# A helical minibinder against a bacterial FeS cluster biogenesis protein

A leucine in a surface loop was the most distinctive residue of the site on this target, a bacterial FeS cluster biogenesis domain-containing protein. Side chains from both main helices of a 69-residue minibinder gathered around it. All structures and binding effects described here were predicted by computation, and none was measured in an experiment.

Target sequence: MQTPTVKISKKAKAFIEEKKITDATFDLQELDVAGCCVGVAKEIQTVYRAPADASGYRYFHVDGFHIFVSRKIRILGPLTLTTEGLLWPKRLILDGATVPI

Starting binder: SKEEIKEVKKSMEHHFMVAAIKAKRRGSKRYFRRRFRRYARQYRRYYRRRGIPFNARYYYRKYFYKYLQ

The predicted pose of the binder on its target:
């Protein structure tokens, strides 16, 4: 299995510079979506700091930006850092990653 | 592999379900359309890379009608 690289899109680069962010961590988050299902919903959470313990993460360093991706996250293919601009609040998202079920 | 494709399909349908449930809670069909479009894009690429047809309209209608109609 190859270690993927991460491409930083123009949108993400602009966001990083505007917000003066140097790190992003992508983790699994469990959500209570109205409690309608047997299990809980899972989503990828974005936190703008390095994890205290990096051992559970894949690490990428691109143009001075530090990206940590939980090893629990499923990689679909090439990874691209971008923004979700249509939903408030705007945030970094990782295109090419998904939650395991 | 065949196992991977099965697991990715589970992840994909989970995303669409969550988007629809959240849209229902918000009373916003636009929320579903936007979240669905976001999730569908990466799965469309995944399936295209593997030569597998991806019917986005089928999944949109499935989860829209199940939760929002």
């Amino acid at each position: 299995m190859q270690t993927p690289t991460v491409k930083i899109s123009k949108k993400a680069k602009a966001f990083i510079e505007e917000k003066k962010i140097t790190d992003a961590t992508f983790d699994l988050q469990e959500l209570d979506v109205a409690g309608c299902c047997v299990g809980v919903a899972k989503e990828i959470q974005t936190v703008y700091r390095a994890p205290a313990d990096a051992s559970g993460y894949r690490y990428f360093h691109v143009d001075g930006f530090h990206i940590f991706v939980s090893r629990k996250i499923r990689i679909l293919g090439p990874l691209t850092l971008t923004t979700e601009g249509l939903l408030w609040p705007k945030r970094l998202i990782l295109d090419g990653a998904t939650v395991p079920i | 592999s065949k196992e991977e494709i099965k697991e990715v399909k589970k992840s994909m349908e989970h995303h669409f379900m969550v988007a629809a449930i959240k849209a229902k809670r918000r009373g916003s069909k636009r929320y579903f359309r936007r979240r669905f479009r976001r999730y569908a894009r990466q799965y469309r690429r995944y399936y295209r890379r593997r030569g597998i047809p991806f019917n986005a309209r089928y999944y949109y209608r499935k989860y829209f009608y199940k939760y929002l109609q």

That leucine, target Leu76, was met by binder Val8, Gln42, Tyr43 and Tyr46. The binder's first helix also ran along target Val99 and Ile101, while its second presented arginines to target Glu43, Glu84 and Asp95. A script chose the mutations, and each candidate was built from and compared with the incumbent, the best design up to that point.

## The Val33 loop and the flanks of Leu76

Mutating binder Arg25 to Thr left the modelled interaction essentially unchanged. The arginine had only grazed target Asp32, Val33 and Ala34, and the shorter threonine made no lasting contact. Little seemed to depend on this edge, and the starting design remained the incumbent.

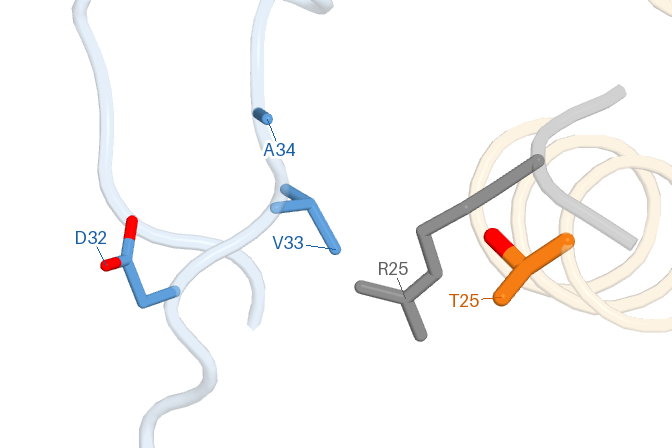
Arg25 to Thr beside target Asp32, Val33 and Ala34, with the old side chain gray, the new one orange and target residues blue. Here and below, any dashes link polar atoms that lie close in one sampled model; some don't hold up in repeat predictions, and the text doesn't count them.

The next candidate combined Ile21 to Leu, Tyr39 to Leu and Tyr43 to Phe, and was predicted to destabilize the complex severely. In the incumbent, Ile21 had rested on target Val33, Tyr39 had brushed target Glu43, and Tyr43 had lain against target Leu76 while hydrogen bonding to Thr98. No reliable bound arrangement emerged, so the loss could not be traced to one mutation.

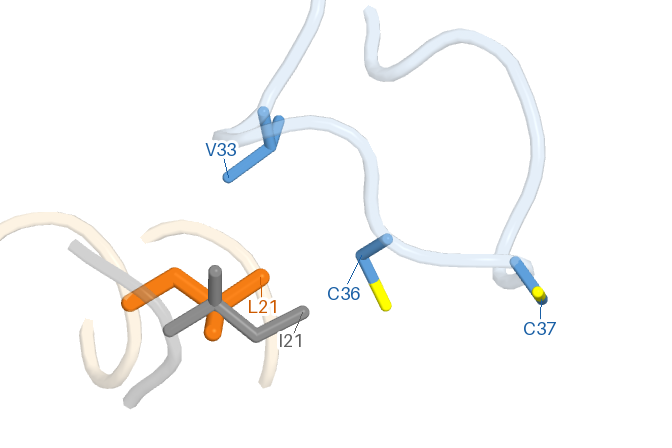
Ile21 to Leu near target Val33, Cys36 and Cys37.

## The arginines facing Asp95 and Pro78

With Arg37 to Lys, Arg41 to Phe and Arg49 to Leu, the modelled interaction became much weaker. Arg37 had no persistent partner, but Arg41 had formed a salt bridge with target Asp95 and Arg49 had leaned on target Pro78. Phenylalanine cannot pair with a carboxylate, which offered one possible explanation, though the candidate could not be placed on the target with confidence.

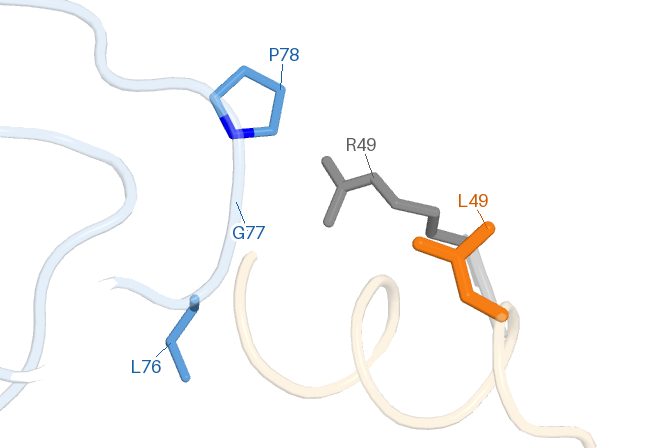
Arg49 to Leu beside target Leu76, Gly77 and Pro78.

Arg45 to Asn together with Arg49 to Phe was likewise predicted to be strongly destabilizing. Arg45 had also paired with target Asp95, and asparagine is both shorter and uncharged. Again the binding geometry was uncertain. Both this candidate and the previous one had removed a partner of Asp95, but both had also changed Arg49, leaving the cause open.

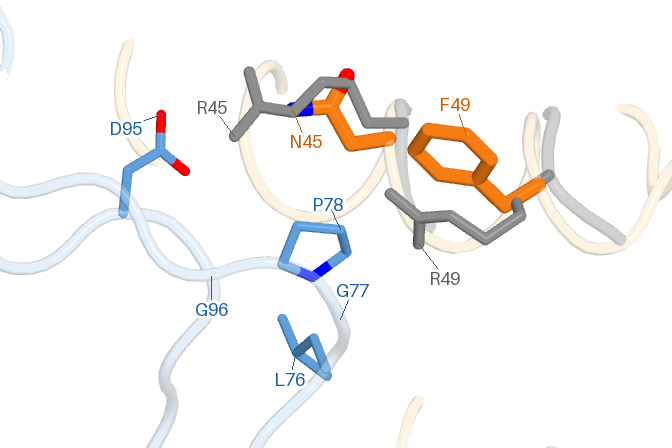
Arg49 to Phe and Arg45 to Asn, laid onto the earlier design's pose, near target Leu76, Pro78 and Asp95.

## Thr98 and the Glu84 strand

His15 to Glu, paired with Arg35 to Tyr, made the modelled interaction much stronger. The histidine had scarcely reached target Thr98, whereas glutamate, a good hydrogen-bond acceptor, bonded to it. Tyr35 only skimmed target Glu84, giving up the arginine's salt bridge with target Glu43 but also its unfavorable proximity to target Arg91. Either mutation might have supplied the gain, and both entered the new incumbent.

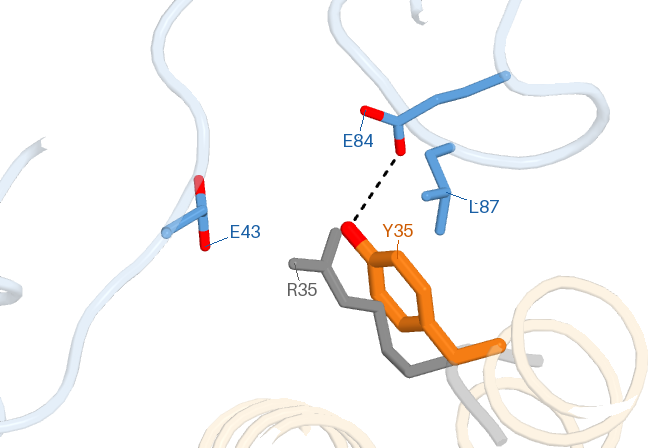
Arg35 to Tyr among target Glu43, Glu84 and Leu87.

Tyr43 to Phe, this time alone, was predicted to stabilize the complex. Without its hydroxyl, the ring lost the hydrogen bond to target Thr98 and instead packed against both Thr98 and Leu76. Elsewhere, binder His14 gained contact with target Val99, and binder Arg25 bonded to the backbone of target Ala34. A nonpolar ring apparently suited this spot, perhaps because Glu15 already gave Thr98 a polar partner. Phe43 was carried forward.

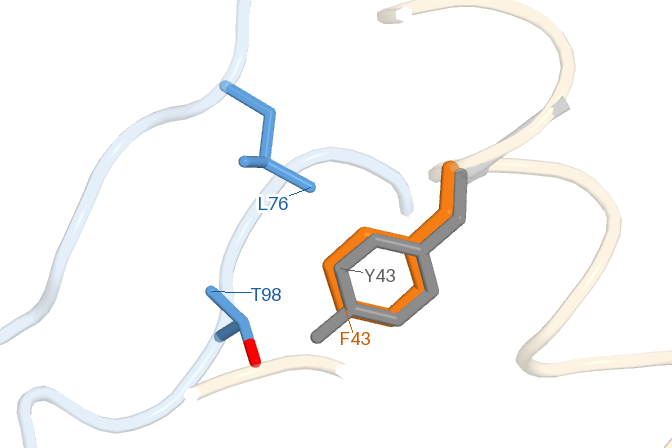
Tyr43 to Phe next to target Leu76 and Thr98.

A candidate carrying Glu15 to Ile, Arg34 to Phe and Phe43 to Leu showed a far weaker modelled interaction. Isoleucine could not reproduce the side-chain hydrogen bond to target Thr98, and leucine offered less surface than the ring that had covered target Leu76 and Thr98. Arg34 had lain on target Leu86. With no trustworthy model of the complex, these remained possible contributors only.

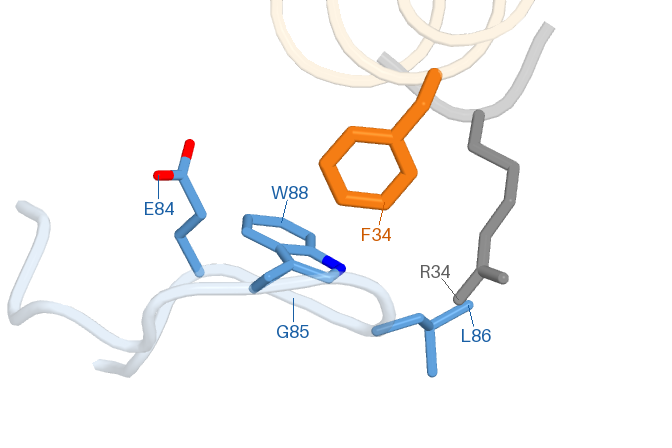
Arg34 to Phe beside target Glu84, Gly85, Leu86 and Trp88.

Glu15 to Asn, Arg34 to Trp and Tyr35 to Ala together brought a large predicted destabilization. Asn15 still bonded to target Thr98, so that bond was not sufficient by itself. Trp34 lay on target Glu84 and Gly85 instead of Leu86, and Ala35 lost the hydrogen bond that Tyr35 made to Glu84 in the incumbent. Binder Ile21, Arg25 and Tyr31 also lost their contacts with target Cys36, Ala34 and Leu87, respectively, suggesting a wider disturbance.

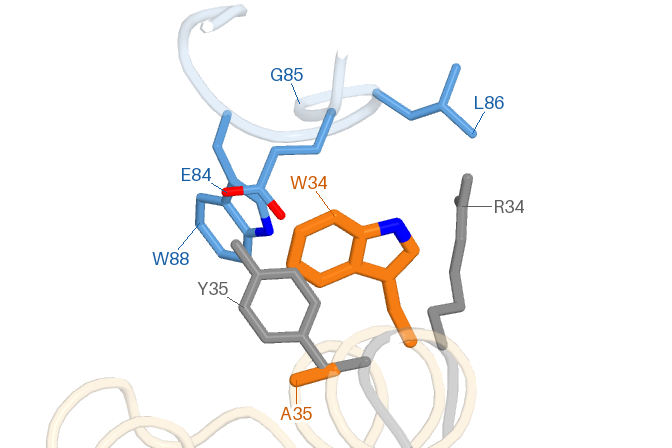
Arg34 to Trp and Tyr35 to Ala near target Glu84, Gly85, Leu86 and Trp88.

## Between Leu76 and the Gly96 loop

When Lys22 to Asn was combined with Gln42 to Tyr, the modelled interaction weakened sharply. Lys22 had formed a salt bridge with target Glu43. Gln42 had fitted against target Leu76 and Gly96, hydrogen bonding to the backbone of Gly96 and Ala97. A rigid ring may have been too bulky so near the backbone, but the candidate had no dependable bound structure in which to check this.

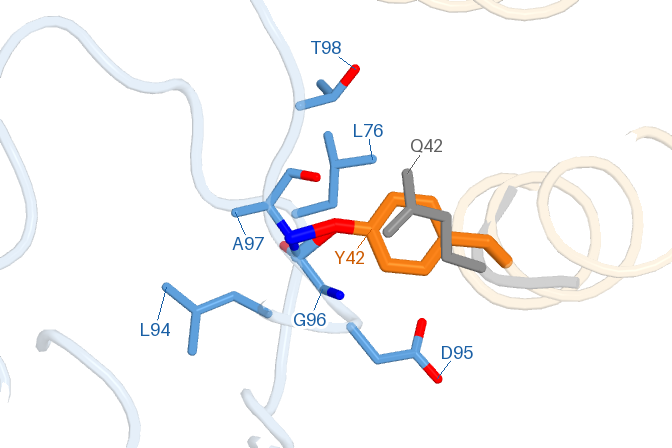
Gln42 to Tyr among target Leu76, Asp95, Gly96, Ala97 and Thr98.

Tyr31 to Phe, Tyr35 to Arg and Gln42 to Met jointly strengthened the modelled interaction. Met42 gave up the backbone hydrogen bonds and packed on target Leu76, Gly96 and Ala97, as a flexible nonpolar chain readily can. The restored Arg35 formed a salt bridge with target Glu84, though it again sat near target Arg91. Phe31 traded packing on target Leu87 for a light touch on Leu86, and binder Arg25 lost its backbone bond.

All three mutations passed into the incumbent, with their separate contributions unknown. The return of Arg35 did suggest that Glu15 had mattered more than Tyr35 in the earlier gain.

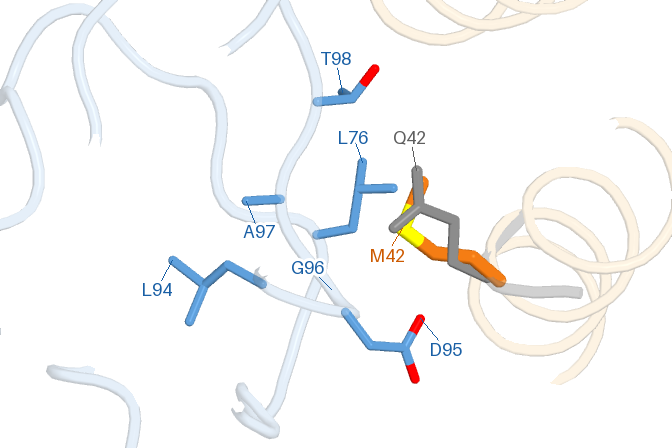
Gln42 to Met among target Leu76, Asp95, Gly96, Ala97 and Thr98.

## The Val33 loop and the Arg74 region

Arg25 to Leu made no appreciable difference to the predicted stability of the complex. Arginine had skimmed target Val33 and Ala34, and leucine skimmed only Val33. A greasy side chain evidently found little to bury here, and Arg25 stayed.

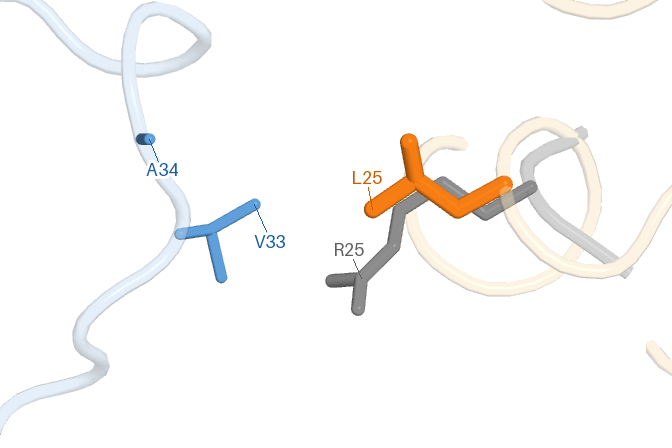
Arg25 to Leu beside target Val33 and Ala34.

The single mutation Ser11 to Arg was predicted to destabilize the complex greatly. Serine had hydrogen bonded to target Arg74 and the backbone of Val99. Arginine kept the backbone bond and packed on target Arg74, Thr98, Pro100 and Ile101, but placed its positive charge beside that of Arg74. Binder Phe43 also lost contact with Thr98. Repulsion and crowding probably outweighed the added packing, including new contacts of binder Arg30 and Phe31 with target Leu87 and Trp88.

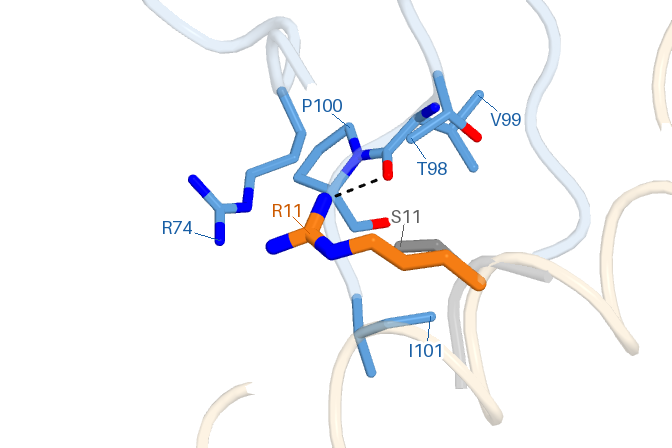
Ser11 to Arg among target Arg74, Thr98, Val99, Pro100 and Ile101.

## The rim at Pro78, Glu43 and Leu86

After Arg49 to His, the modelled interaction held steady. By now Arg49 only grazed target Leu76, Gly77 and Pro78, and histidine made no sustained contact. The arginine was retained, but its apparent dispensability pointed to the other mutations as likelier causes of the earlier losses involving this position.

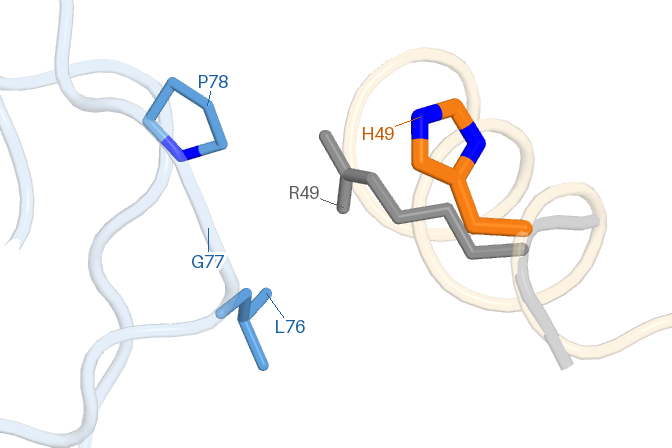
Arg49 to His beside target Leu76, Gly77 and Pro78.

Ile21 to Leu with Lys22 to Tyr neither stabilized nor destabilized the predicted complex noticeably. Leu21 sat more fully on target Val33. Tyr22 replaced the salt bridge to target Glu43 with a hydrogen bond and packed on Glu43 and Leu31, while binder Phe31 reached target Trp88. The exchange seemed even, and the incumbent stood. With Leu21 tolerated here and Phe43 favorable alone, Tyr39 to Leu became the main suspect in the second candidate, although the backgrounds differed.

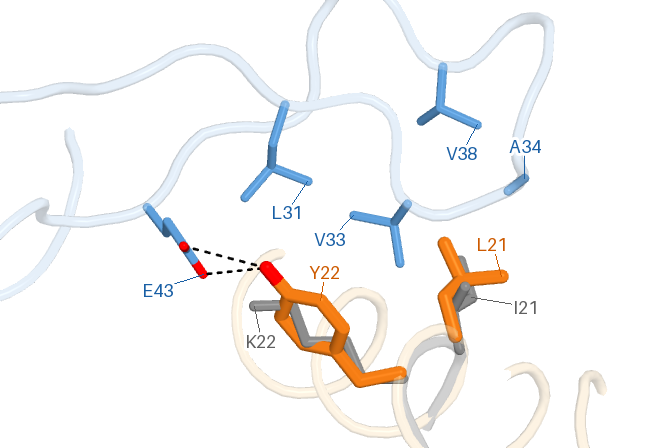
Lys22 to Tyr and Ile21 to Leu near target Leu31, Val33 and Glu43.

For Arg34 to Ser, the modelled interaction stayed about as strong as before. Serine still touched target Leu86, so the contact apparently needed neither length nor charge. The mutation was not adopted.

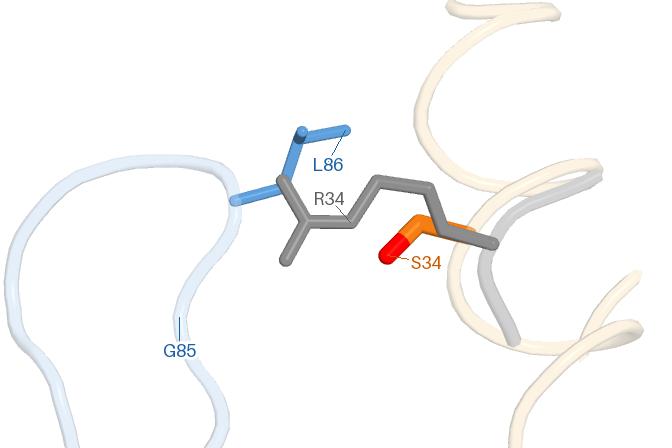
Arg34 to Ser next to target Gly85 and Leu86.

Arg25 to Lys plus Phe31 to Tyr was also neutral in the prediction. Lys25 brushed target Val33 much as arginine had, and the ring at position 31 shifted its glancing contact from target Leu86 to Leu87. Neither was kept, and the result hinted that Phe31 had contributed little when it arrived with Met42 and Arg35.

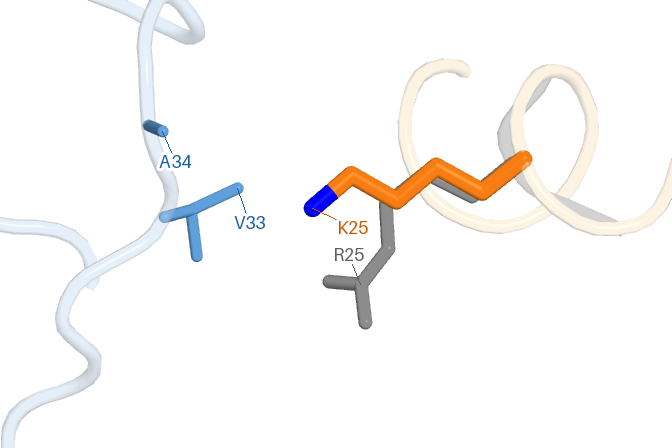
Arg25 to Lys beside target Val33 and Ala34.

## Ala41, Val99 and the end of the second helix

His14 to Gln together with Glu15 to Ala left the modelled interaction far weaker. Gln14 preserved the contact with target Ala41 and the backbone bond to Lys42, but lost the histidine's packing on target Val99 and Ile101. Ala15 dropped the glutamate's hydrogen bonds to target Thr98 and the Val99 backbone. Binder Ser11 switched from target Arg74 to Thr98, and new packing by binder Val18 and Arg26 on target Leu31 and Trp88 did not appear to compensate.

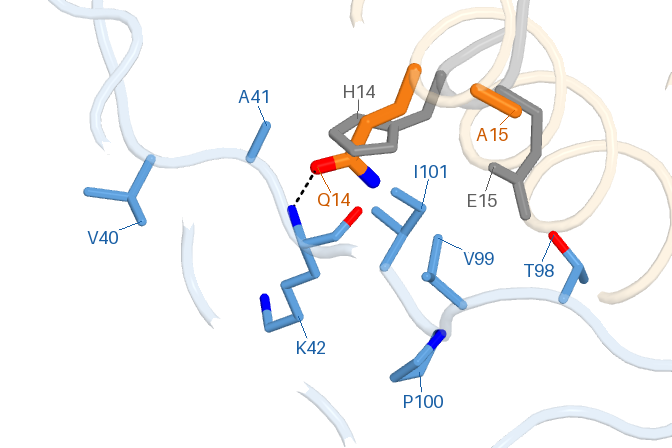
His14 to Gln and Glu15 to Ala near target Ala41, Lys42, Thr98, Val99 and Ile101.

The combination of His14 to Ser, Lys22 to Ala and Arg34 to Tyr left predicted stability roughly level, and the incumbent was kept. Ser14 barely reached target Ala41 and Val99, and Ala22 lost the salt bridge to target Glu43. Tyr34 packed on target Leu86 and Leu87, binder Arg30 gained Leu87, and binder Ser11 and Glu15 settled against target Val99. These gains may have masked losses. Still, His14 and Lys22 looked replaceable, which cast suspicion on Ala15 and Tyr42 in their respective candidates.

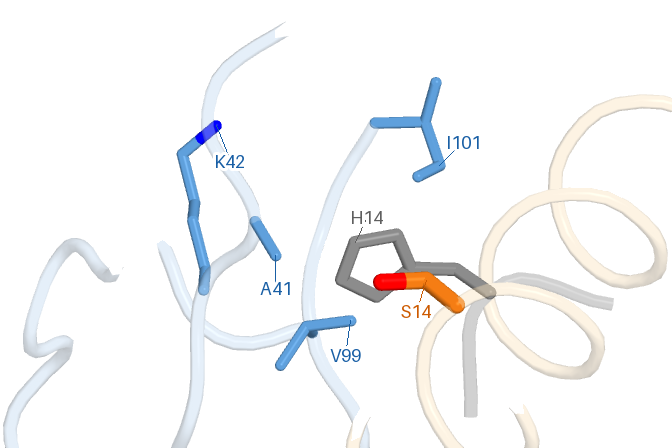
His14 to Ser near target Ala41, Lys42, Val99 and Ile101.

Arg49 to Trp produced no real shift in the modelled interaction. Despite its size, tryptophan only grazed target Leu76, where arginine had also brushed Gly77 and Pro78. The position seemed too peripheral to benefit from a large ring, and Arg49 remained.

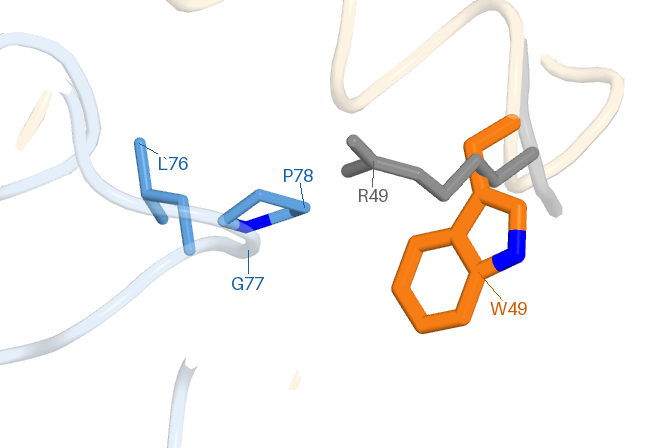
Arg49 to Trp beside target Leu76, Gly77 and Pro78.

## The interface as a whole

The best design was the incumbent established by Tyr31 to Phe, Tyr35 to Arg and Gln42 to Met. It differed from the start at Glu15, Phe31, Met42 and Phe43, and its confidently modelled interaction was much stronger.

Final binder: SKEEIKEVKKSMEHEFMVAAIKAKRRGSKRFFRRRFRRYARMFRRYYRRRGIPFNARYYYRKYFYKYLQ

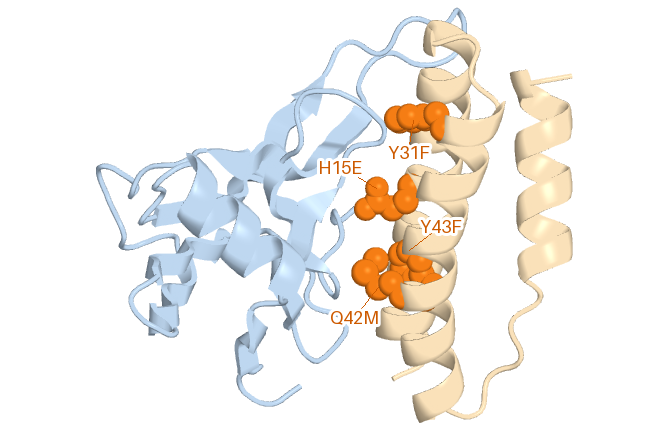
The final complex, with the target pale blue, the binder pale orange and side chains that differ from the start shown as orange spheres.

The predictions favored a nonpolar cover over target Leu76, made from binder Val8, Met42, Phe43 and Tyr46. Phenylalanine at position 43 had direct support, while the preference for a flexible chain over a ring at 42 was inferred from combined mutations. Beside this cover, they favored a small polar Ser11 for target Arg74 and the Val99 backbone, with binder Glu7 answering the charge of Arg74. They also favored Glu15 for target Thr98 and Val99: every candidate that replaced it was predicted to bind far more weakly, though always with other mutations present.

Along the second helix, the favored design offered Arg35 and Arg38 to target Glu84 and Arg45 to target Asp95. Binder positions 25 and 49 tolerated varied side chains without predicted benefit, as did 34 with serine. The predictions argued most clearly against a long, positive side chain at position 11 and, more tentatively, against removing Tyr39 or the arginines at 41 and 45.